# Recognition of CEP97 by an antibody Fv

The target was centrosomal protein CEP97, represented by this sequence: MKRKKVETDVLNLSGQNLNRIQLPLNLDPTTIILDKNNISKIENLQKCLNLKQLSVAGNRLVRMNGVSNLTNLTVLNLPNNSIVSIEGLKDLTSLAWLNLSGNSIKAIENLSGSINLRHLDLSDNSVSTLTDISNLQNLRTFLLHGNIITSLRTIPPCLPHSLCIFSLAENEILDMNEVAYLSCLPNLEQLSLMNNPCVLMTASTPYPF

The starting binder was an antibody Fv: VH: EVQLVESGGGLVQPGGSLRLSCAASGFTIRDYSMHWVRQAPGKGLEWVGLIYPEFNTEIYDPKFQDRATISADNSKNTAYLQMNSLRAEDTAVYYCARSELRSLAYWGQGTLVTVSS VL: DIQMTQSPSSLSASVGDRVTITCRASRDIMKFLNWYQQKPGKAPKVLIYYISKLYEGVPSRFSGSGSGTDYTLTISSLQPEDFATYYCLQSLKRPWTFGQGTKVEIK

This is the structural model for those sequences.
Amino acid sequence: MKRKKVETDVLNLSGQNLNRIQLPLNLDPTTIILDKNNISKIENLQKCLNLKQLSVAGNRLVRMNGVSNLTNLTVLNLPNNSIVSIEGLKDLTSLAWLNLSGNSIKAIENLSGSINLRHLDLSDNSVSTLTDISNLQNLRTFLLHGNIITSLRTIPPCLPHSLCIFSLAENEILDMNEVAYLSCLPNLEQLSLMNNPCVLMTASTPYPF
Amino acid sequence: EVQLVESGGGLVQPGGSLRLSCAASGFTIRDYSMHWVRQAPGKGLEWVGLIYPEFNTEIYDPKFQDRATISADNSKNTAYLQMNSLRAEDTAVYYCARSELRSLAYWGQGTLVTVSS
Amino acid sequence: DIQMTQSPSSLSASVGDRVTITCRASRDIMKFLNWYQQKPGKAPKVLIYYISKLYEGVPSRFSGSGSGTDYTLTISSLQPEDFATYYCLQSLKRPWTFGQGTKVEIK
């Protein structure tokens, strides 16, 4: 296959009221931006062999599996869709930056091959528990604010020691004593637990169940 | 002691743009999610979106994603709503609010935006 | 998106009446149901969070109940200052969505 010469090849199709991904012929961009359209499916990208960065923010995606052949991706930006599960990342070994904020994800899964990931944003989903991502040894930023996590007992076995920035703001952590589980993260520089019940409710206002 | 003051409303032509401000006092906006809610005259409440100023992350109702941008300036303790391509149906009182325990506990007085030729 | 449906859309009541307002979610919203009161020309005011917890300063005549998809705000003995429009809000999932409102008017 012959590569097209593209040093600044950014294809920006944002805000064009697109219902499907439709690419101009004979383009081989390194960056595609499809933000703020009505796209429901990632498709028709299999010929974009040099694609490094893909953004499909603010669309109507329910699945993300159409990314699976984009093996050179380093940036995947899919916030503000309706994606229900993390999938299609198995062969994306160069992925360094993943944003899935504002979706409908319930489980942290299918990330074991994303060993070069430095930034993971799963904020504003429906995640209730942490799972083991300790093999992501390059991960520096993990955003989980606006989820429904109630317990930190799975720290430290679930989180990589590379982690520097960790947000759990606006979750449902009830027990302030669980903050101690985070003390085993040796590189942690920024932690947010703001707007959890454990920091907002007083001892004179017991939690109901 | 917690106060939120919206400003920047007024009369705007269709297709125009506005930038609304929400100046906060009595707390540091960096530590909270800051929300925008609007209400058309005689109508119900409609959530527009939010920002987490600490992480500069924004979430929008899909109805507004194409024309709204929420931002914050932590040094000024102020959140912003930029609205573009305004239409007659965007006429509303726009409120900012601070969330607490997944509820909108503190509200500004609102600022009226009227979109009319 | 999670749809919130309030009933009734309006009601007329007298001071001292027991008033109930219902709110139905299009799916289970767990404990993330709020109630707001709004008087004409004013910003909304939060009354209740987590289904049944009163915010500080809210009179005890207000109460909330419910689970799953069905929720109720009750005013046990309506006072003159309670004539207002009431909104429920689901705050489980963005976008946060309000019910359409229930106007409580003097009979």

The site consisted mostly of loops and strands. It included the acidic residues D121, D124, E170 and E172, polar residues such as H145, Q190 and N195, and nonpolar side chains at L143, I148, M194 and the helical P197 and L200.

All structures and binding effects described here were computed, and none was observed in an experiment. Binder residues are marked heavy or light and numbered sequentially along each chain, without an antibody numbering scheme; unmarked residues belong to the target. Each trial was compared with the parent sequence, the best design up to that point.

## Trial 1. Heavy Y32G

With heavy Y32G, predicted affinity increased relative to the parent sequence. The CDR-H1 tyrosine had only grazed N195, and glycine made similarly faint contact with E170 and N195. Heavy Y52 lost its packing on D124, and heavy S99 its hydrogen bond to E170. These contacts did not explain the gain, although removing a bulky, little-used ring may have let the loop settle differently. The mutation was carried forward.

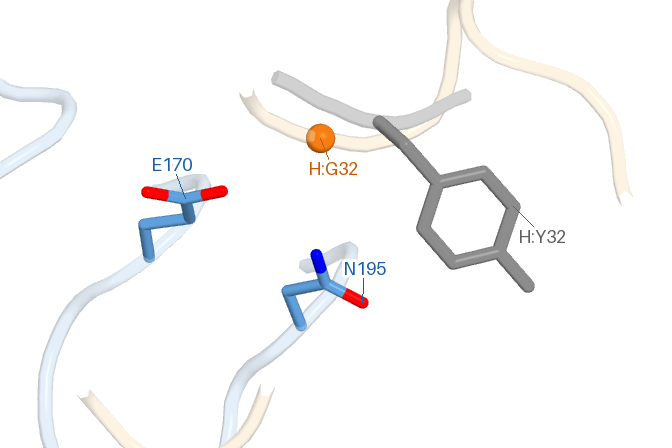
Heavy Y32G near E170 and N195, with the old side chain in gray, the new one in orange and target residues in blue. Each close-up shows one of several predicted models, with close polar atoms joined by dashes; the text counts only contacts that most of the models share.

## Trial 2. Heavy S33N and heavy S99G

The variant carrying heavy S33N and heavy S99G was predicted to bind far more weakly than the parent sequence. Heavy S33 in CDR-H1 had hydrogen-bonded to E170 through both backbone and side chain, while the backbone of heavy S99 in CDR-H3 had bonded to N195. The variant could not be placed reliably on the target. Asparagine may have been too large, or glycine may have loosened the loop, but the effects could not be separated.

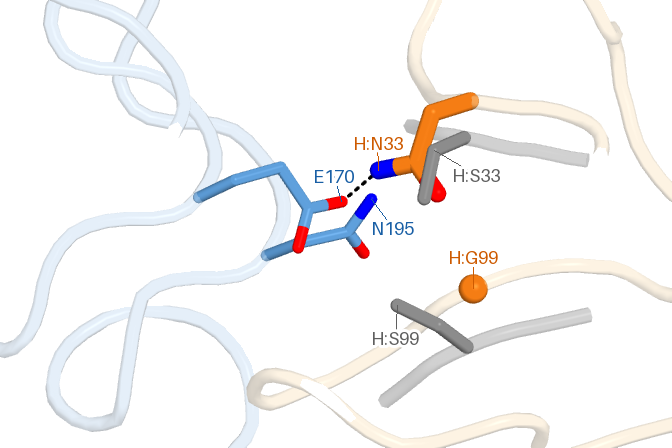
Heavy S33N and heavy S99G, with E170 and N195.

## Trial 3. Heavy T57E and heavy E58K

Heavy T57E with heavy E58K gave weaker predicted binding than the parent sequence. In CDR-H2, glutamate kept the threonine's hydrogen bond to H145 and added one to S123, but brought a negative charge close to D121. The backbone bond from heavy position 58 to N80 survived, while heavy Y52 lost its packing on E170. Charge repulsion was a plausible cause, though neither mutation was tested alone.

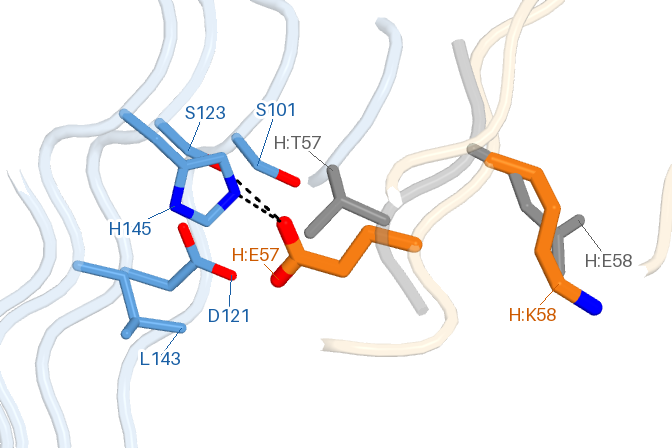
Heavy T57E and heavy E58K, with S101, D121, S123, L143 and H145.

## Trial 4. Heavy R102V

In the heavy R102V mutant, predicted target binding was greatly diminished. The CDR-H3 arginine had formed a salt bridge with E172 and hydrogen bonds to the backbone of G146 and N147. No dependable binding geometry emerged for the variant. Valine is short and nonpolar, so it presumably could neither reach these groups nor satisfy them.

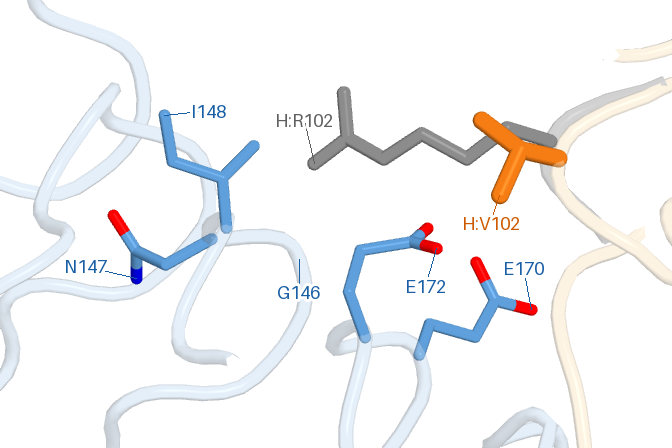
Heavy R102V laid onto the parent pose, with G146, N147, I148, E170 and E172.

## Trial 5. Heavy T57S and light R27Y

With heavy T57S and light R27Y, predicted affinity roughly matched that of the parent sequence. Serine gave up the threonine's hydrogen bond to H145 and only brushed D121, S123 and H145. In CDR-L1, tyrosine formed a hydrogen bond to K106, where arginine had made no lasting contact. The changes may have offset each other, or both may have mattered little. Neither was retained.

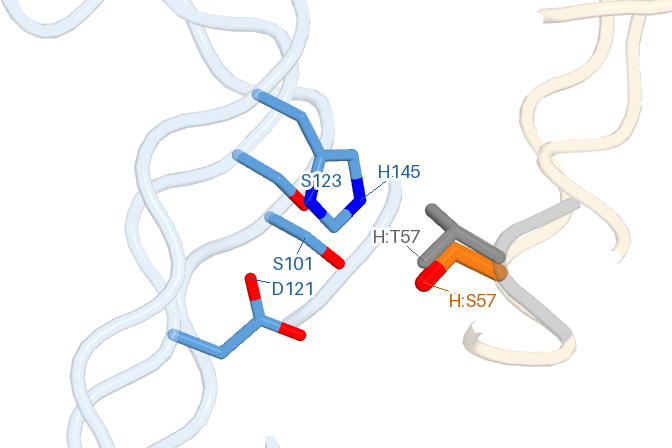
Heavy T57S near S101, D121, S123 and H145.

## Trial 6. Heavy L101T and heavy R102K

The combination of heavy L101T and heavy R102K was expected to bind much more weakly than the parent sequence. Leucine had packed against P197 and L200, whereas threonine made only glancing contacts. Lysine kept the backbone bonds to G146 and N147 and packed on N147 and I148, but lacked the salt bridge with E172. Light K31 and light Y50 also lost their hold on E172. Keeping a positive charge was thus insufficient in this pair, although the loss of nonpolar packing could have been equally responsible.

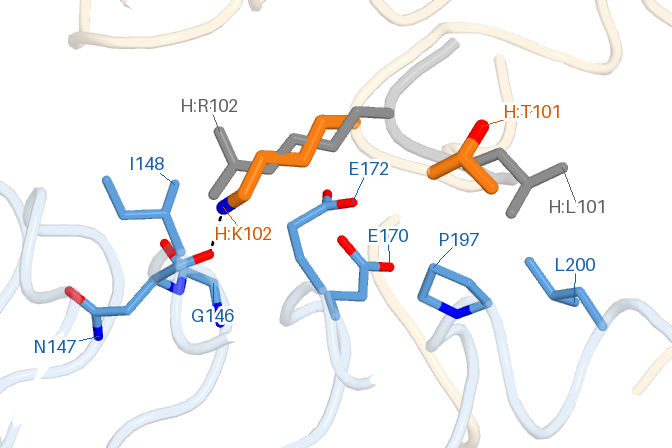
Heavy L101T and heavy R102K, with G146, N147, I148, E172, P197 and L200.

## Trial 7. Heavy D31L and light K31G

Heavy D31L with light K31G proved weaker than the parent sequence in the prediction. Leucine in CDR-H1 packed on M194, as aspartate had. Glycine in CDR-L1 removed the lysine's salt bridge with E172, and light Y50 also lost its hydrogen bond and packing there. New contacts from heavy R98 to M201 and heavy S99 to E170 did not compensate. Disruption around E172 seemed the likelier cause, but was not isolated.

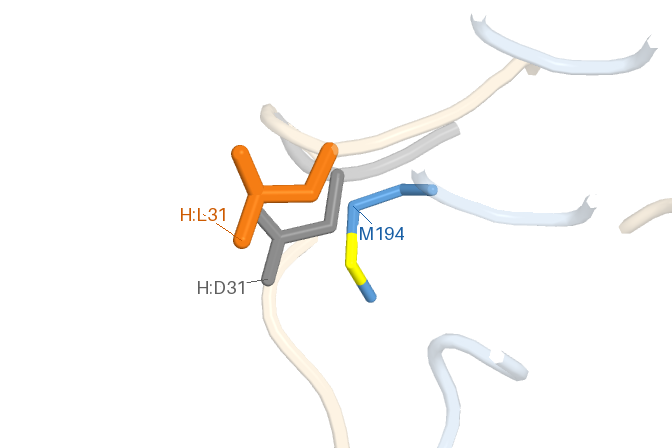
Heavy D31L beside M194.

## Trial 8. Light R27H

In the light R27H mutant, predicted binding was essentially preserved. Neither arginine nor histidine engaged the target consistently, and the only gain was packing of heavy I59 on G102. Together with trial 5, this suggested a tolerant position at the edge of the interface. The parent sequence was kept.

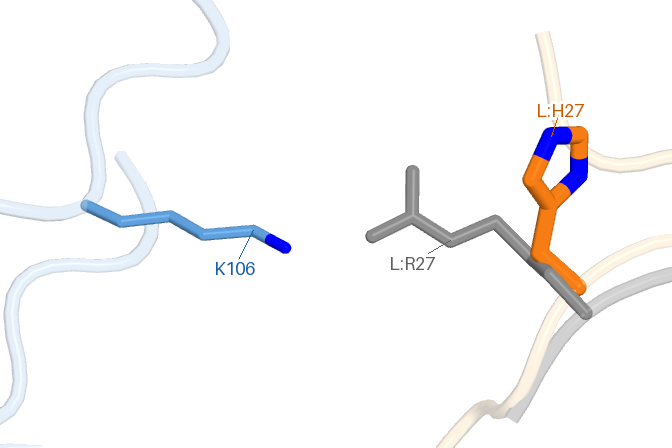
Light R27H near K106.

## Trial 9. Heavy E54L

With heavy E54L, predicted affinity decreased relative to the parent sequence. The CDR-H2 glutamate had hydrogen-bonded to Q190, whereas leucine made only marginal contact with Q190, S192 and F209. This polar stretch of strand apparently favored a hydrogen-bond acceptor and offered leucine little to pack against.

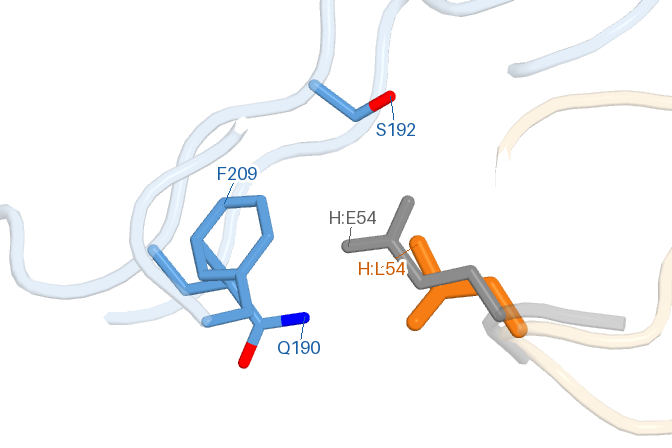
Heavy E54L near Q190, S192 and F209.

## Trial 10. Light F32Q

The light F32Q variant was predicted to bind far more weakly than the parent sequence. The CDR-L1 phenylalanine had lain against I148 and E172. Glutamine formed a hydrogen bond to E172, and heavy R102 gained packing on I148, but light K31 and light Y50 lost their E172 contacts. The ring probably both covered I148 and held the groups around E172 in place, roles that a flexible amide could not fill.

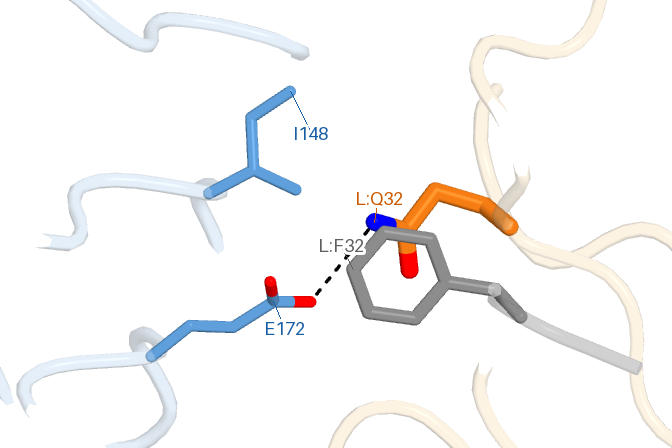
Light F32Q beside I148 and E172.

## Trial 11. Heavy E100L

Heavy E100L gave stronger predicted binding than the parent sequence. Both side chains at this CDR-H3 position packed on L200, but leucine offered a nonpolar partner and probably avoided the cost of partly burying a carboxylate. Light R94 also gained packing and a hydrogen bond to the backbone at G102. The mutation joined heavy Y32G in the parent sequence.

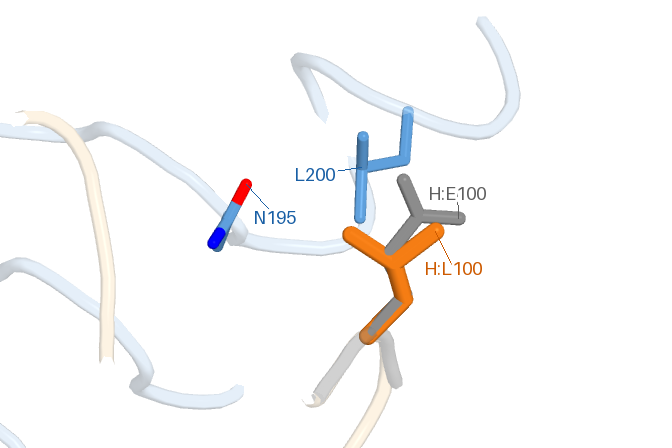
Heavy E100L near N195 and L200.

## Trial 12. Heavy G32Y

In the heavy G32Y revertant, predicted binding was diminished. The restored tyrosine packed on N195, which glycine had hardly reached. Heavy S99 and the backbone of heavy L101 gained hydrogen bonds to N195, and heavy L100 packed on F209, while heavy Y52 lost its packing on G146. The added contacts did not account for the decline, but the result agreed with trial 1. Glycine was kept.

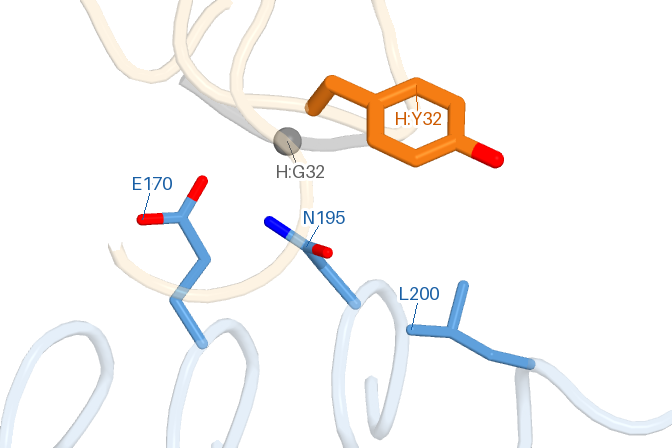
Heavy G32Y, with E170, N195 and L200.

## Trial 13. Heavy G32Y and heavy S99R

With heavy G32Y and heavy S99R together, predicted affinity increased relative to the parent sequence. Serine had made only faint contact with E170 and N195. Arginine packed against E170, formed a salt bridge with it and bonded to N195 through its backbone. Tyrosine packed on M194 and N195, and the heavy L101 backbone also bonded to N195, although heavy R102 lost its bond to G146.

Because tyrosine alone had been unfavorable in trial 12, the improvement could be assigned to arginine in this background, probably through charge pairing with E170. Whether arginine needed the tyrosine was not tested. Both mutations were carried forward.

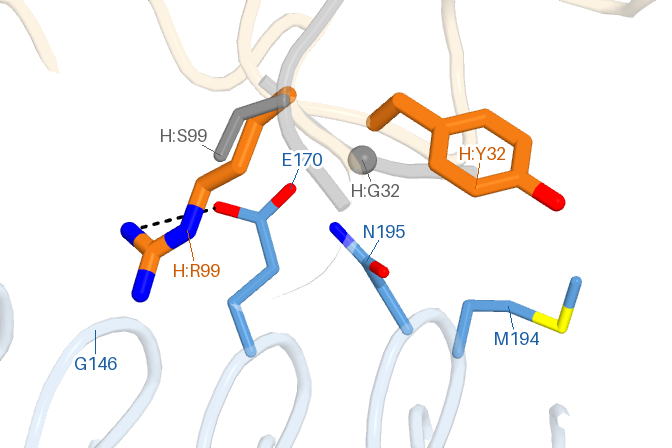
Heavy G32Y and heavy S99R, with G146, E170, M194 and N195.

## Trial 14. Heavy Y32V and heavy L101F

The variant with heavy Y32V and heavy L101F was expected to bind much more weakly than the parent sequence. Valine lost the tyrosine's packing on M194 and N195. Phenylalanine still touched L200, but lost the leucine's packing on N196 and P197 and its backbone bond to N195. The salt bridge from light K31 and the hydrogen bond from light Y50 to E172 also disappeared. The ring may have fitted poorly against the helix, though either mutation could have contributed.

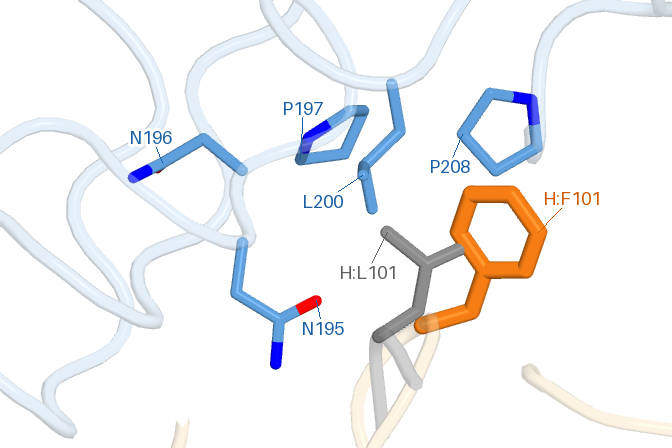
Heavy L101F near N195, N196, P197, L200 and P208.

## Trial 15. Heavy S33R

Heavy S33R gave far weaker predicted binding than the parent sequence. Arginine replaced the serine's hydrogen bonds to E170 with salt bridges to D124 and E170, and heavy R99 also paired with D124. However, the binder shifted on the target, and heavy Y52 lost its hydrogen bond to D124 and its packing on G146 and E170. As with asparagine in trial 2, the position seemed to lack room for a larger residue, even one of complementary charge.

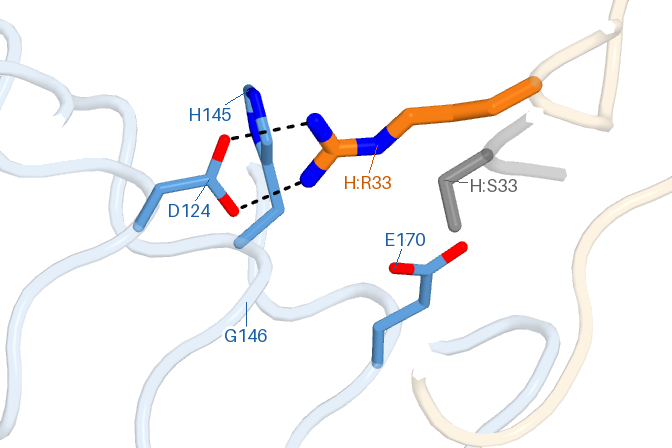
Heavy S33R, with D124, H145, G146 and E170.

## The resulting design

The best design came from trial 13. It differed from the start only by heavy S99R and heavy E100L, since heavy Y32 had been restored. It was predicted to bind far better than the starting Fv, with a confidently modelled interface.

Its sequence was: VH: EVQLVESGGGLVQPGGSLRLSCAASGFTIRDYSMHWVRQAPGKGLEWVGLIYPEFNTEIYDPKFQDRATISADNSKNTAYLQMNSLRAEDTAVYYCARRLLRSLAYWGQGTLVTVSS VL: DIQMTQSPSSLSASVGDRVTITCRASRDIMKFLNWYQQKPGKAPKVLIYYISKLYEGVPSRFSGSGSGTDYTLTISSLQPEDFATYYCLQSLKRPWTFGQGTKVEIK

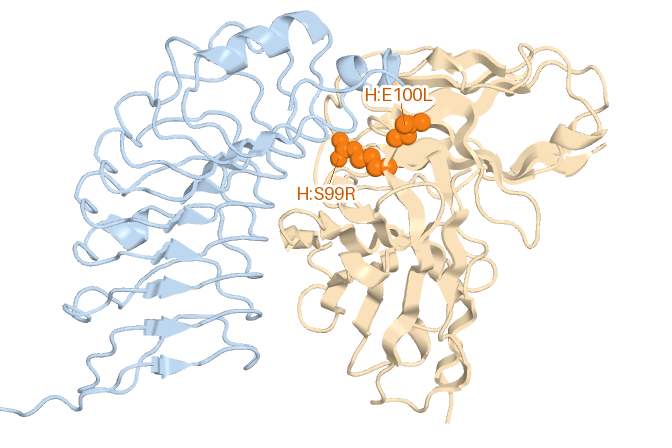
The final complex, with the target in pale blue, the binder in pale orange and side chains that differ from the start as orange spheres.

## What CEP97 asked of a binder

The predictions favored precisely placed partners for the target's glutamates. E170 was best served by arginine at heavy 99 and a small serine at heavy 33. E172 was held by heavy R102, light K31 and light Y50, with the ring of light F32 packed against it and I148. Every variant that lost the light K31 salt bridge fared worse.

Elsewhere, the predictions favored leucines at heavy 100 and 101 against the helix bearing P197 and L200, and a hydrogen-bonding glutamate at heavy 54 facing Q190. Heavy 32 depended on context: glycine was preferred alongside heavy S99, yet the best design paired tyrosine with heavy R99. Light 27 appeared tolerant.

The changes to avoid were larger residues at heavy 33, replacement of heavy R102 or light F32, and probably a negative charge at heavy 57 near D121. New hydrogen bonds or salt bridges did not improve predicted binding when they displaced the established contacts around D124, E170 and E172.